# A nanobody against a SnoaL-like domain protein

The target is a SnoaL-like domain-containing protein from Alphaproteobacteria: MTMKIAQAVFALILMGTGTALADTKVLDRHGVTIKAGDLEGVMADYAPDAVVVTPPGAMSPTGVFAGKDVRKLFAILTNKENNPAVRTMETRYVKVNADTTIMHWVQHKGTPKQVSGHDVFVIRGGKILFQTVSIDPPKK

The starting nanobody is: EVQLVESGGGLVQAGGSLRLSCVASGIIIFLHIMAWYRQPPGNERDWVATIQFDWTRYADSVKGRFTVSRDNAKNTLYLQMNSLEPEDTATYYCWDEDRDIWGQGTLVTVSS

Numbering is sequential along each chain and follows no antibody scheme. All structures and binding effects here are computed, and none has been measured in an experiment.

The site is built largely from target loops: P55 to M59, E81 to N83, H108 and K113, and D136 to P138. Helices contribute I76, L77, P84 and A85, and strands add Q107, V115 and I135.

In the starting model, the nanobody's CDR1 lays I28, F30 and L31 across a hydrophobic patch around target A58 and M59. CDR2 sets F53 and W55 against target V115, while CDR3 forms salt bridges from E97 to target K113 and from R99 to target E81. Each mutant is built on and compared with the template, meaning the best design so far.

## CDR1 and the rim around target K113

In the I27→H/E97→D mutant, predicted binding is weaker than in the template. Binder I27 only grazes target E81 and N82, whereas histidine settles against E81. The shorter acid at binder position 97 keeps its salt bridge to target K113. Binder W55 gains target I135 and D136, but binder I28 and F30 lose target M59 and I135, respectively, so looser CDR1 packing may be the cost.

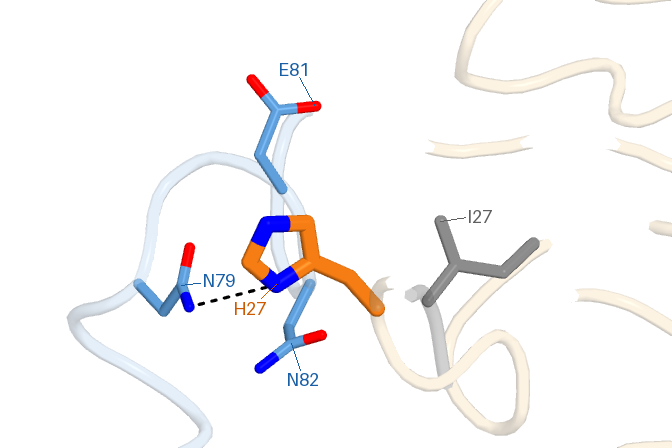
Binder I27→H near target N79, E81 and N82, with the old side chain gray, the new one orange and target residues blue. Each close-up shows one of several predicted models, with close polar atoms joined by dashes; the discussion ignores those that don't recur across predictions.

The model says F30→Y/L31→P greatly weakens the interface. In the template, binder F30 lies against target A58 and I135, and binder L31 against target M59, L77 and N82. The mutant cannot be placed reliably, so its contacts are unknown. Proline could distort CDR1, and the tyrosine hydroxyl may be unwelcome in such an apolar spot.

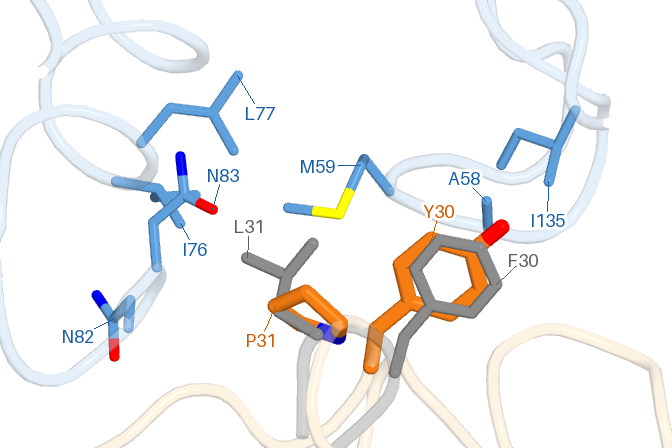
Binder F30→Y/L31→P with target A58, M59, L77, N82 and I135.

Honestly, the F30→L/L31→M mutant looks like a step backward in the prediction. Both side chains remain hydrophobic, yet no dependable binding geometry emerges. My inference is that the patch around target A58 and M59 selects for shape as well as greasiness.

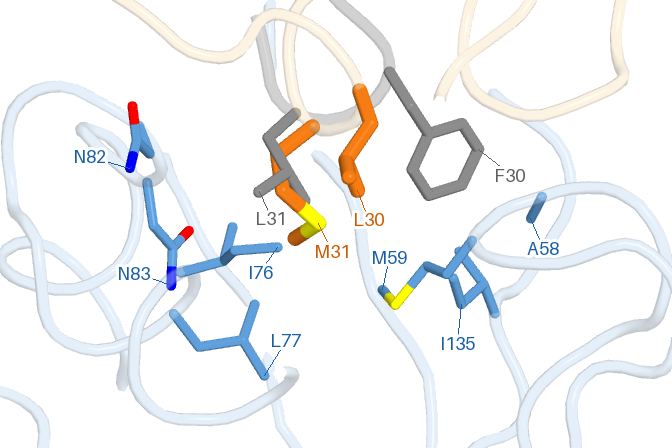
Binder F30→L/L31→M amid target A58, M59, I76, L77 and I135.

For Q52→F/E97→D, predicted binding deteriorates sharply relative to the template. Binder Q52, in CDR2, hydrogen-bonds to the backbone of target K113 and touches target V115. A phenyl ring cannot make that bond. Since binder D97 kept its salt bridge earlier, I suspect the ring, though the mutant has no trustworthy pose to check.

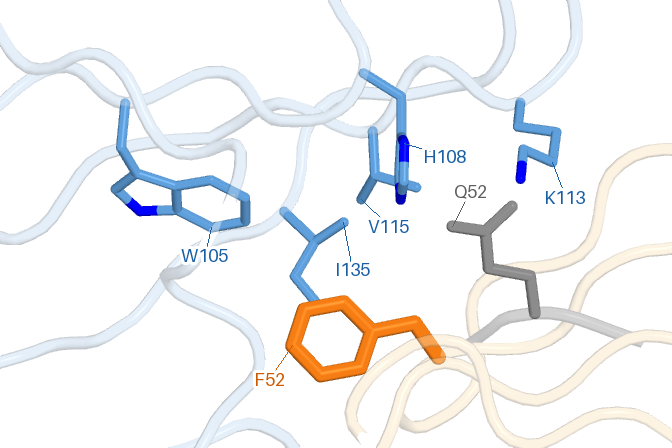
Binder Q52→F beside target H108, K113 and V115.

In the L31→E/I33→Y mutant, the modeled association is far weaker than in the template. Binder position 31 would bring a charge to target M59 and L77, and position 33 a bulky ring where isoleucine meets target K113. Stripping water from a carboxylate is a plausible penalty, but the mutant's placement is too uncertain to show it.

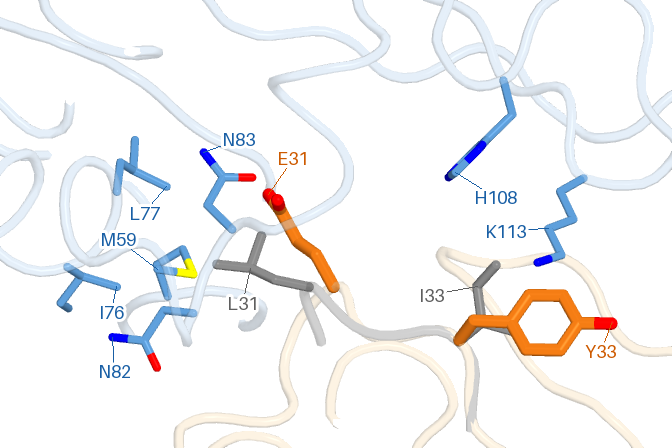
Binder L31→E/I33→Y laid onto the template's pose, with target M59, L77, N82 and K113.

## The target's strands and the loop around N82

The model says L31→V/F53→Y leaves the interface about as strong as before. The smaller valine keeps target N82 but no longer reaches M59 or L77. The tyrosine preserves the ring's contacts with target V115 and I135 and adds a hydrogen bond to target Q107. A loss and a gain may be canceling, and the template stays as it is.

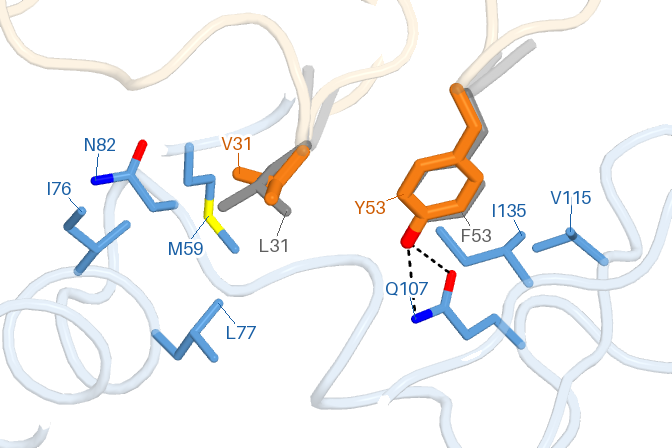
Binder L31→V/F53→Y with target M59, L77, N82, Q107, V115 and I135.

The W55→Y/R99→N mutant looks like a wash in the calculation. Binder Y55 keeps the tryptophan's contacts with target V115 and P138 and adds P137. Binder N99 trades the salt bridge with target E81 for a hydrogen bond to its backbone. That salt bridge therefore seems dispensable, though neither substitution is carried forward.

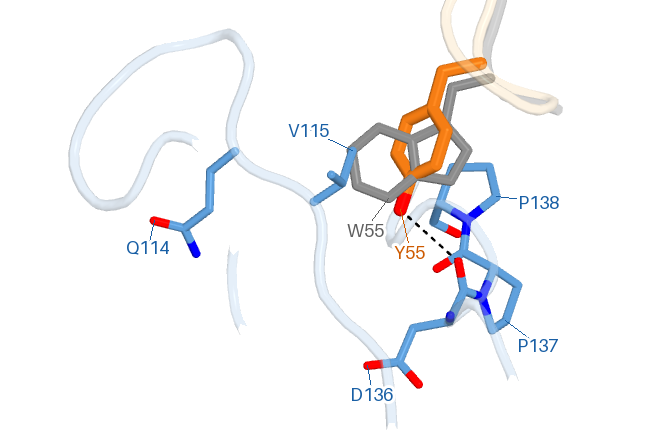
Binder W55→Y beside target V115, P137 and P138.

With I28→T/L31→F, computed binding deteriorates. Binder T28 retains target M59 and I76 and the backbone hydrogen bond to target N82, and adds a further bond to that residue. Binder F31 still meets target M59 and L77 but loses N82, while binder Q52 slips off target V115. The ring may fit poorly, or threonine may be too polar for its neighbors.

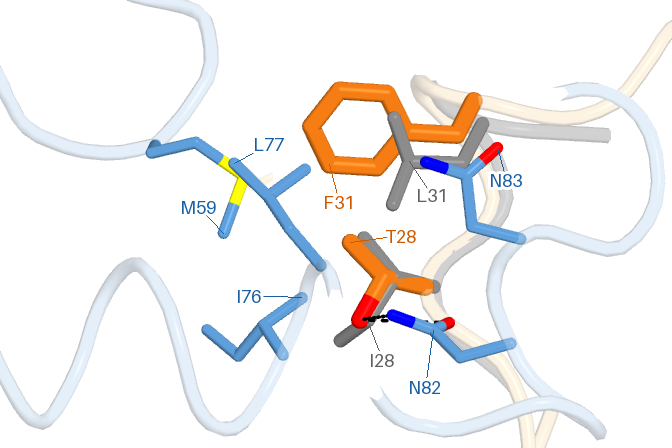
Binder I28→T/L31→F with target M59, I76, L77 and N82.

In the H32→Y/I33→L mutant, binding is expected to be much weaker than in the template. Binder H32 hydrogen-bonds to the backbone of target E81 and nestles against N82 and P84, while binder I33 contacts target K113. The longer tyrosine probably cannot reproduce that bond, but the model offers no reliable arrangement to settle the matter.

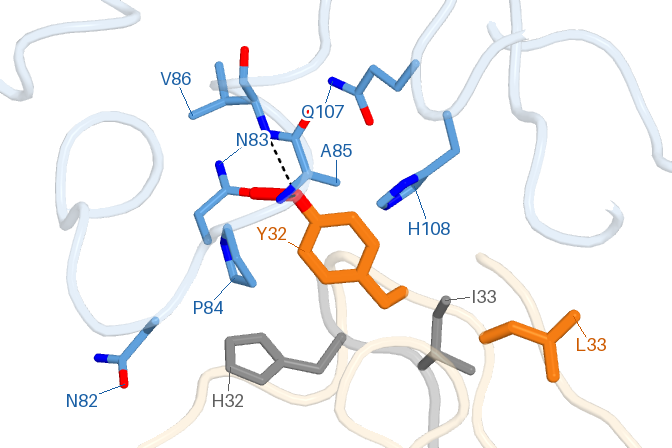
Binder H32→Y/I33→L near target N82, P84, A85 and H108.

## The hydrophobic surface from target P55 to M59

The model says D54→F/R99→L strengthens the interface. Binder D54 has no stable partner on the target, whereas phenylalanine reaches target P55. Binder L99 gives up the salt bridge and only brushes target E81. Meanwhile, binder W55 gains target I135 and D136, and binder H32 loses its packing against target N82. Aromatic rings sit well on proline, so I favor the new CDR2 contact as the explanation, although it is not isolated. Both substitutions enter the template.

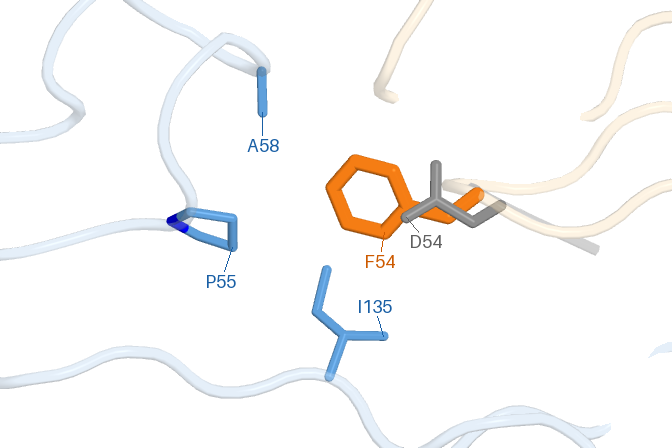
Binder D54→F with target P55, A58 and I135.

The I27→F/I28→V mutant looks like an improvement in predicted binding. Binder F27 skims target E81 and N82 much as isoleucine does, so its contacts explain little. Binder V28 keeps target M59 and N82, backbone hydrogen bond included, and picks up I76. Binder H32 also gains a hydrogen bond to the backbone of target N82, suggesting that CDR1 seats more snugly. Both substitutions are carried forward.

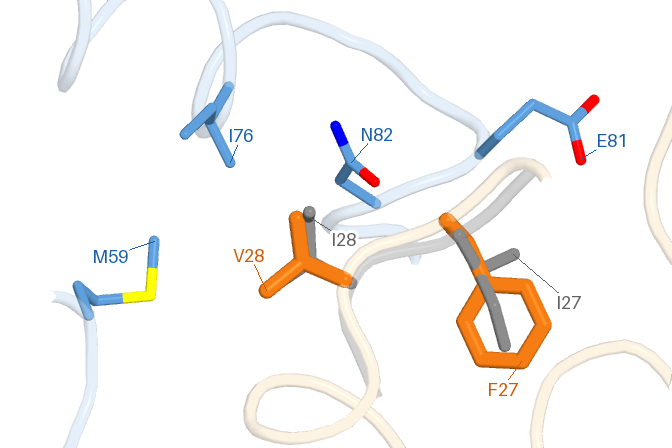
Binder I27→F/I28→V beside target M59, I76, E81 and N82.

For V28→T/F30→W, modeled binding falls relative to this new template. Threonine again adds a hydrogen bond to target N82, but here loses M59. Tryptophan keeps target A58 and exchanges I135 for M59, while binder L31 leaves target M59 and L77 for N83. The larger ring may be crowding the leucine off its patch.

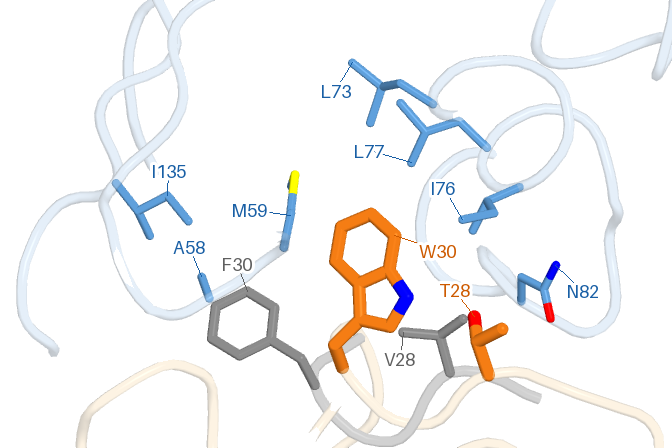
Binder V28→T/F30→W with target A58, M59, I76, N82 and I135.

## CDR1 and CDR2 around target I135

In the F53→Y/E97→D mutant, predicted binding is stronger than in the template. Binder Y53 again hydrogen-bonds to target Q107 while covering V115 and I135, and binder D97 holds target K113 just as glutamate does. The hydroxyl is the likelier contributor, since it finds a polar partner without sacrificing packing. That also fits the idea that it offset L31→V earlier. Both substitutions join the template.

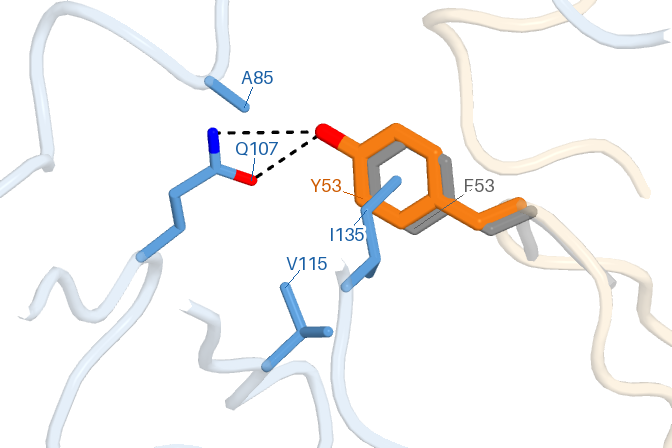
Binder F53→Y beside target Q107, V115 and I135.

The model says L31→I/W55→S weakens the interface. In the template, binder W55 spans target I135 through P138, and serine retains only P138. Binder I31 keeps target M59 and N82 but swaps L77 for N83. New contacts elsewhere, including binder F54 with target I135, apparently fail to make up for the lost hydrophobic coverage.

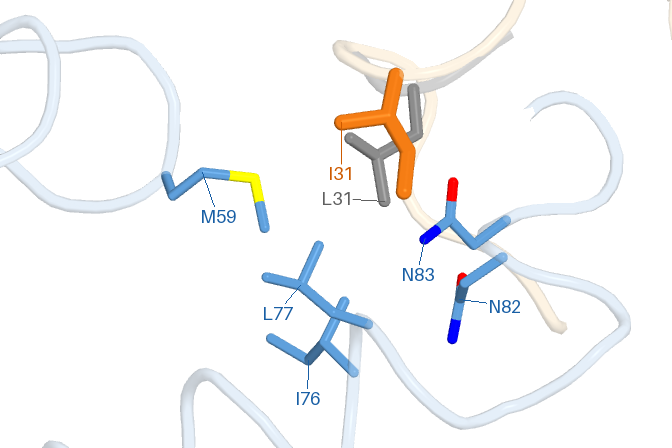
Binder L31→I with target M59, L77, N82 and N83.

Honestly, the F30→I/L31→E mutant looks like a large step backward in the model. No credible pose remains, as in the earlier mutant carrying binder E31. A charge facing target M59 and L77 is again suspect, though removing the ring that bridges target A58 and I135 could also matter.

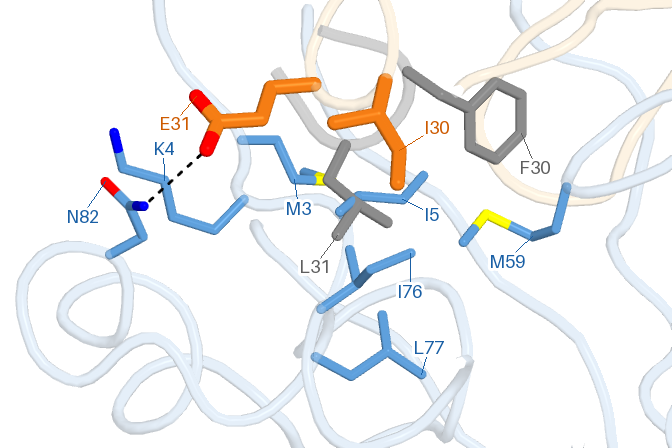
Binder F30→I/L31→E with target M59, I76, L77 and N82.

With G26→H/F30→L, predicted binding deteriorates severely. Binder G26 makes only glancing contact with target E81, and histidine finds no lasting partner. Binder L30 touches target M59 instead of A58 and I135. The changes spread: binder V28 loses target M59, binder L31 loses target N82, and the nanobody's framework N72 loses its hydrogen bond to the backbone of target G57. Binder F30 may hold this region in register, although replacing glycine could itself strain the loop.

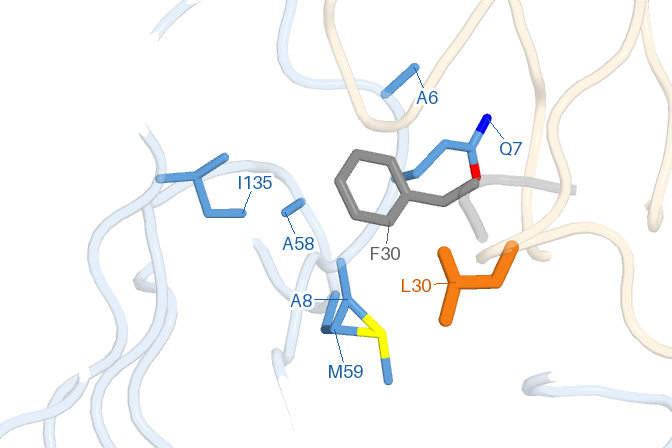
Binder F30→L with target A58, M59 and I135.

In the Y53→M/W55→Y mutant, the computed hold on the target is weaker than in the template. Methionine still covers target V115 and I135 but drops the hydrogen bond to Q107. Binder Y55 keeps target P137 and P138 while giving up I135 and D136. Tyrosine there seemed tolerable earlier, which points toward the lost hydrogen bond, but the tryptophan now has more contacts to lose.

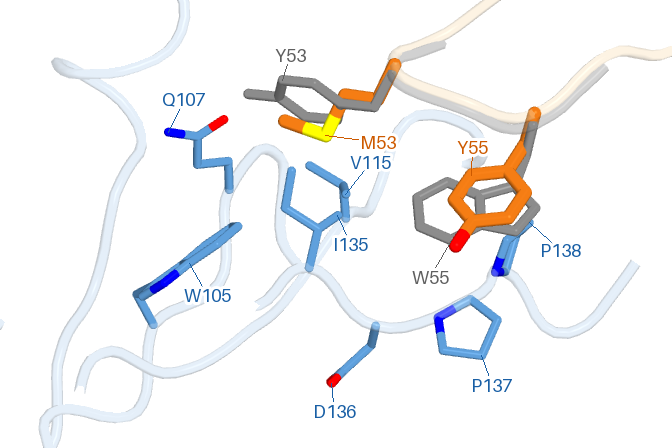
Binder Y53→M/W55→Y with target Q107, V115 and I135 through P138.

## The whole interface

The best design carries I27→F/I28→V/F53→Y/D54→F/E97→D/R99→L. It is predicted to bind far better than the starting nanobody, with moderate confidence in the modeled interface.

Its sequence is: EVQLVESGGGLVQAGGSLRLSCVASGFVIFLHIMAWYRQPPGNERDWVATIQYFWTRYADSVKGRFTVSRDNAKNTLYLQMNSLEPEDTATYYCWDDDLDIWGQGTLVTVSS

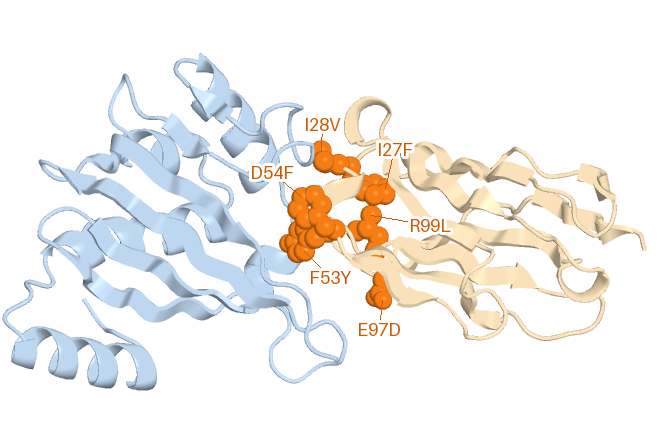
The final complex, with the target pale blue, the binder pale orange and side chains that differ from the start as orange spheres.

Because the substitutions come in pairs, preferences at single positions remain inferences. In the binder's CDR1, the predictions favor closely fitted hydrophobes: V28 against target M59 and I76, F30 across target A58 and I135, and L31 against target M59 and L77. In CDR2 they favor a row of aromatics, with Y53 bonding to target Q107, F54 on target P55 and A58, and W55 along target I135 to P138.

Around that core, the favored design keeps hydrogen bonds to the target's backbone: binder H32 to target E81 and N82, binder Q52 to target K113, and binder N72 to target G57 and A58. Either acid at binder position 97 pairs with target K113, whereas the salt bridge to target E81 appears optional.

On the binder, the predictions argue against charge or proline at 31, replacing F30, threonine at 28, a small polar residue at 55, and bulky rings in place of H32 or Q52. An added hydrogen bond looks most useful when the hydrophobic packing around it survives.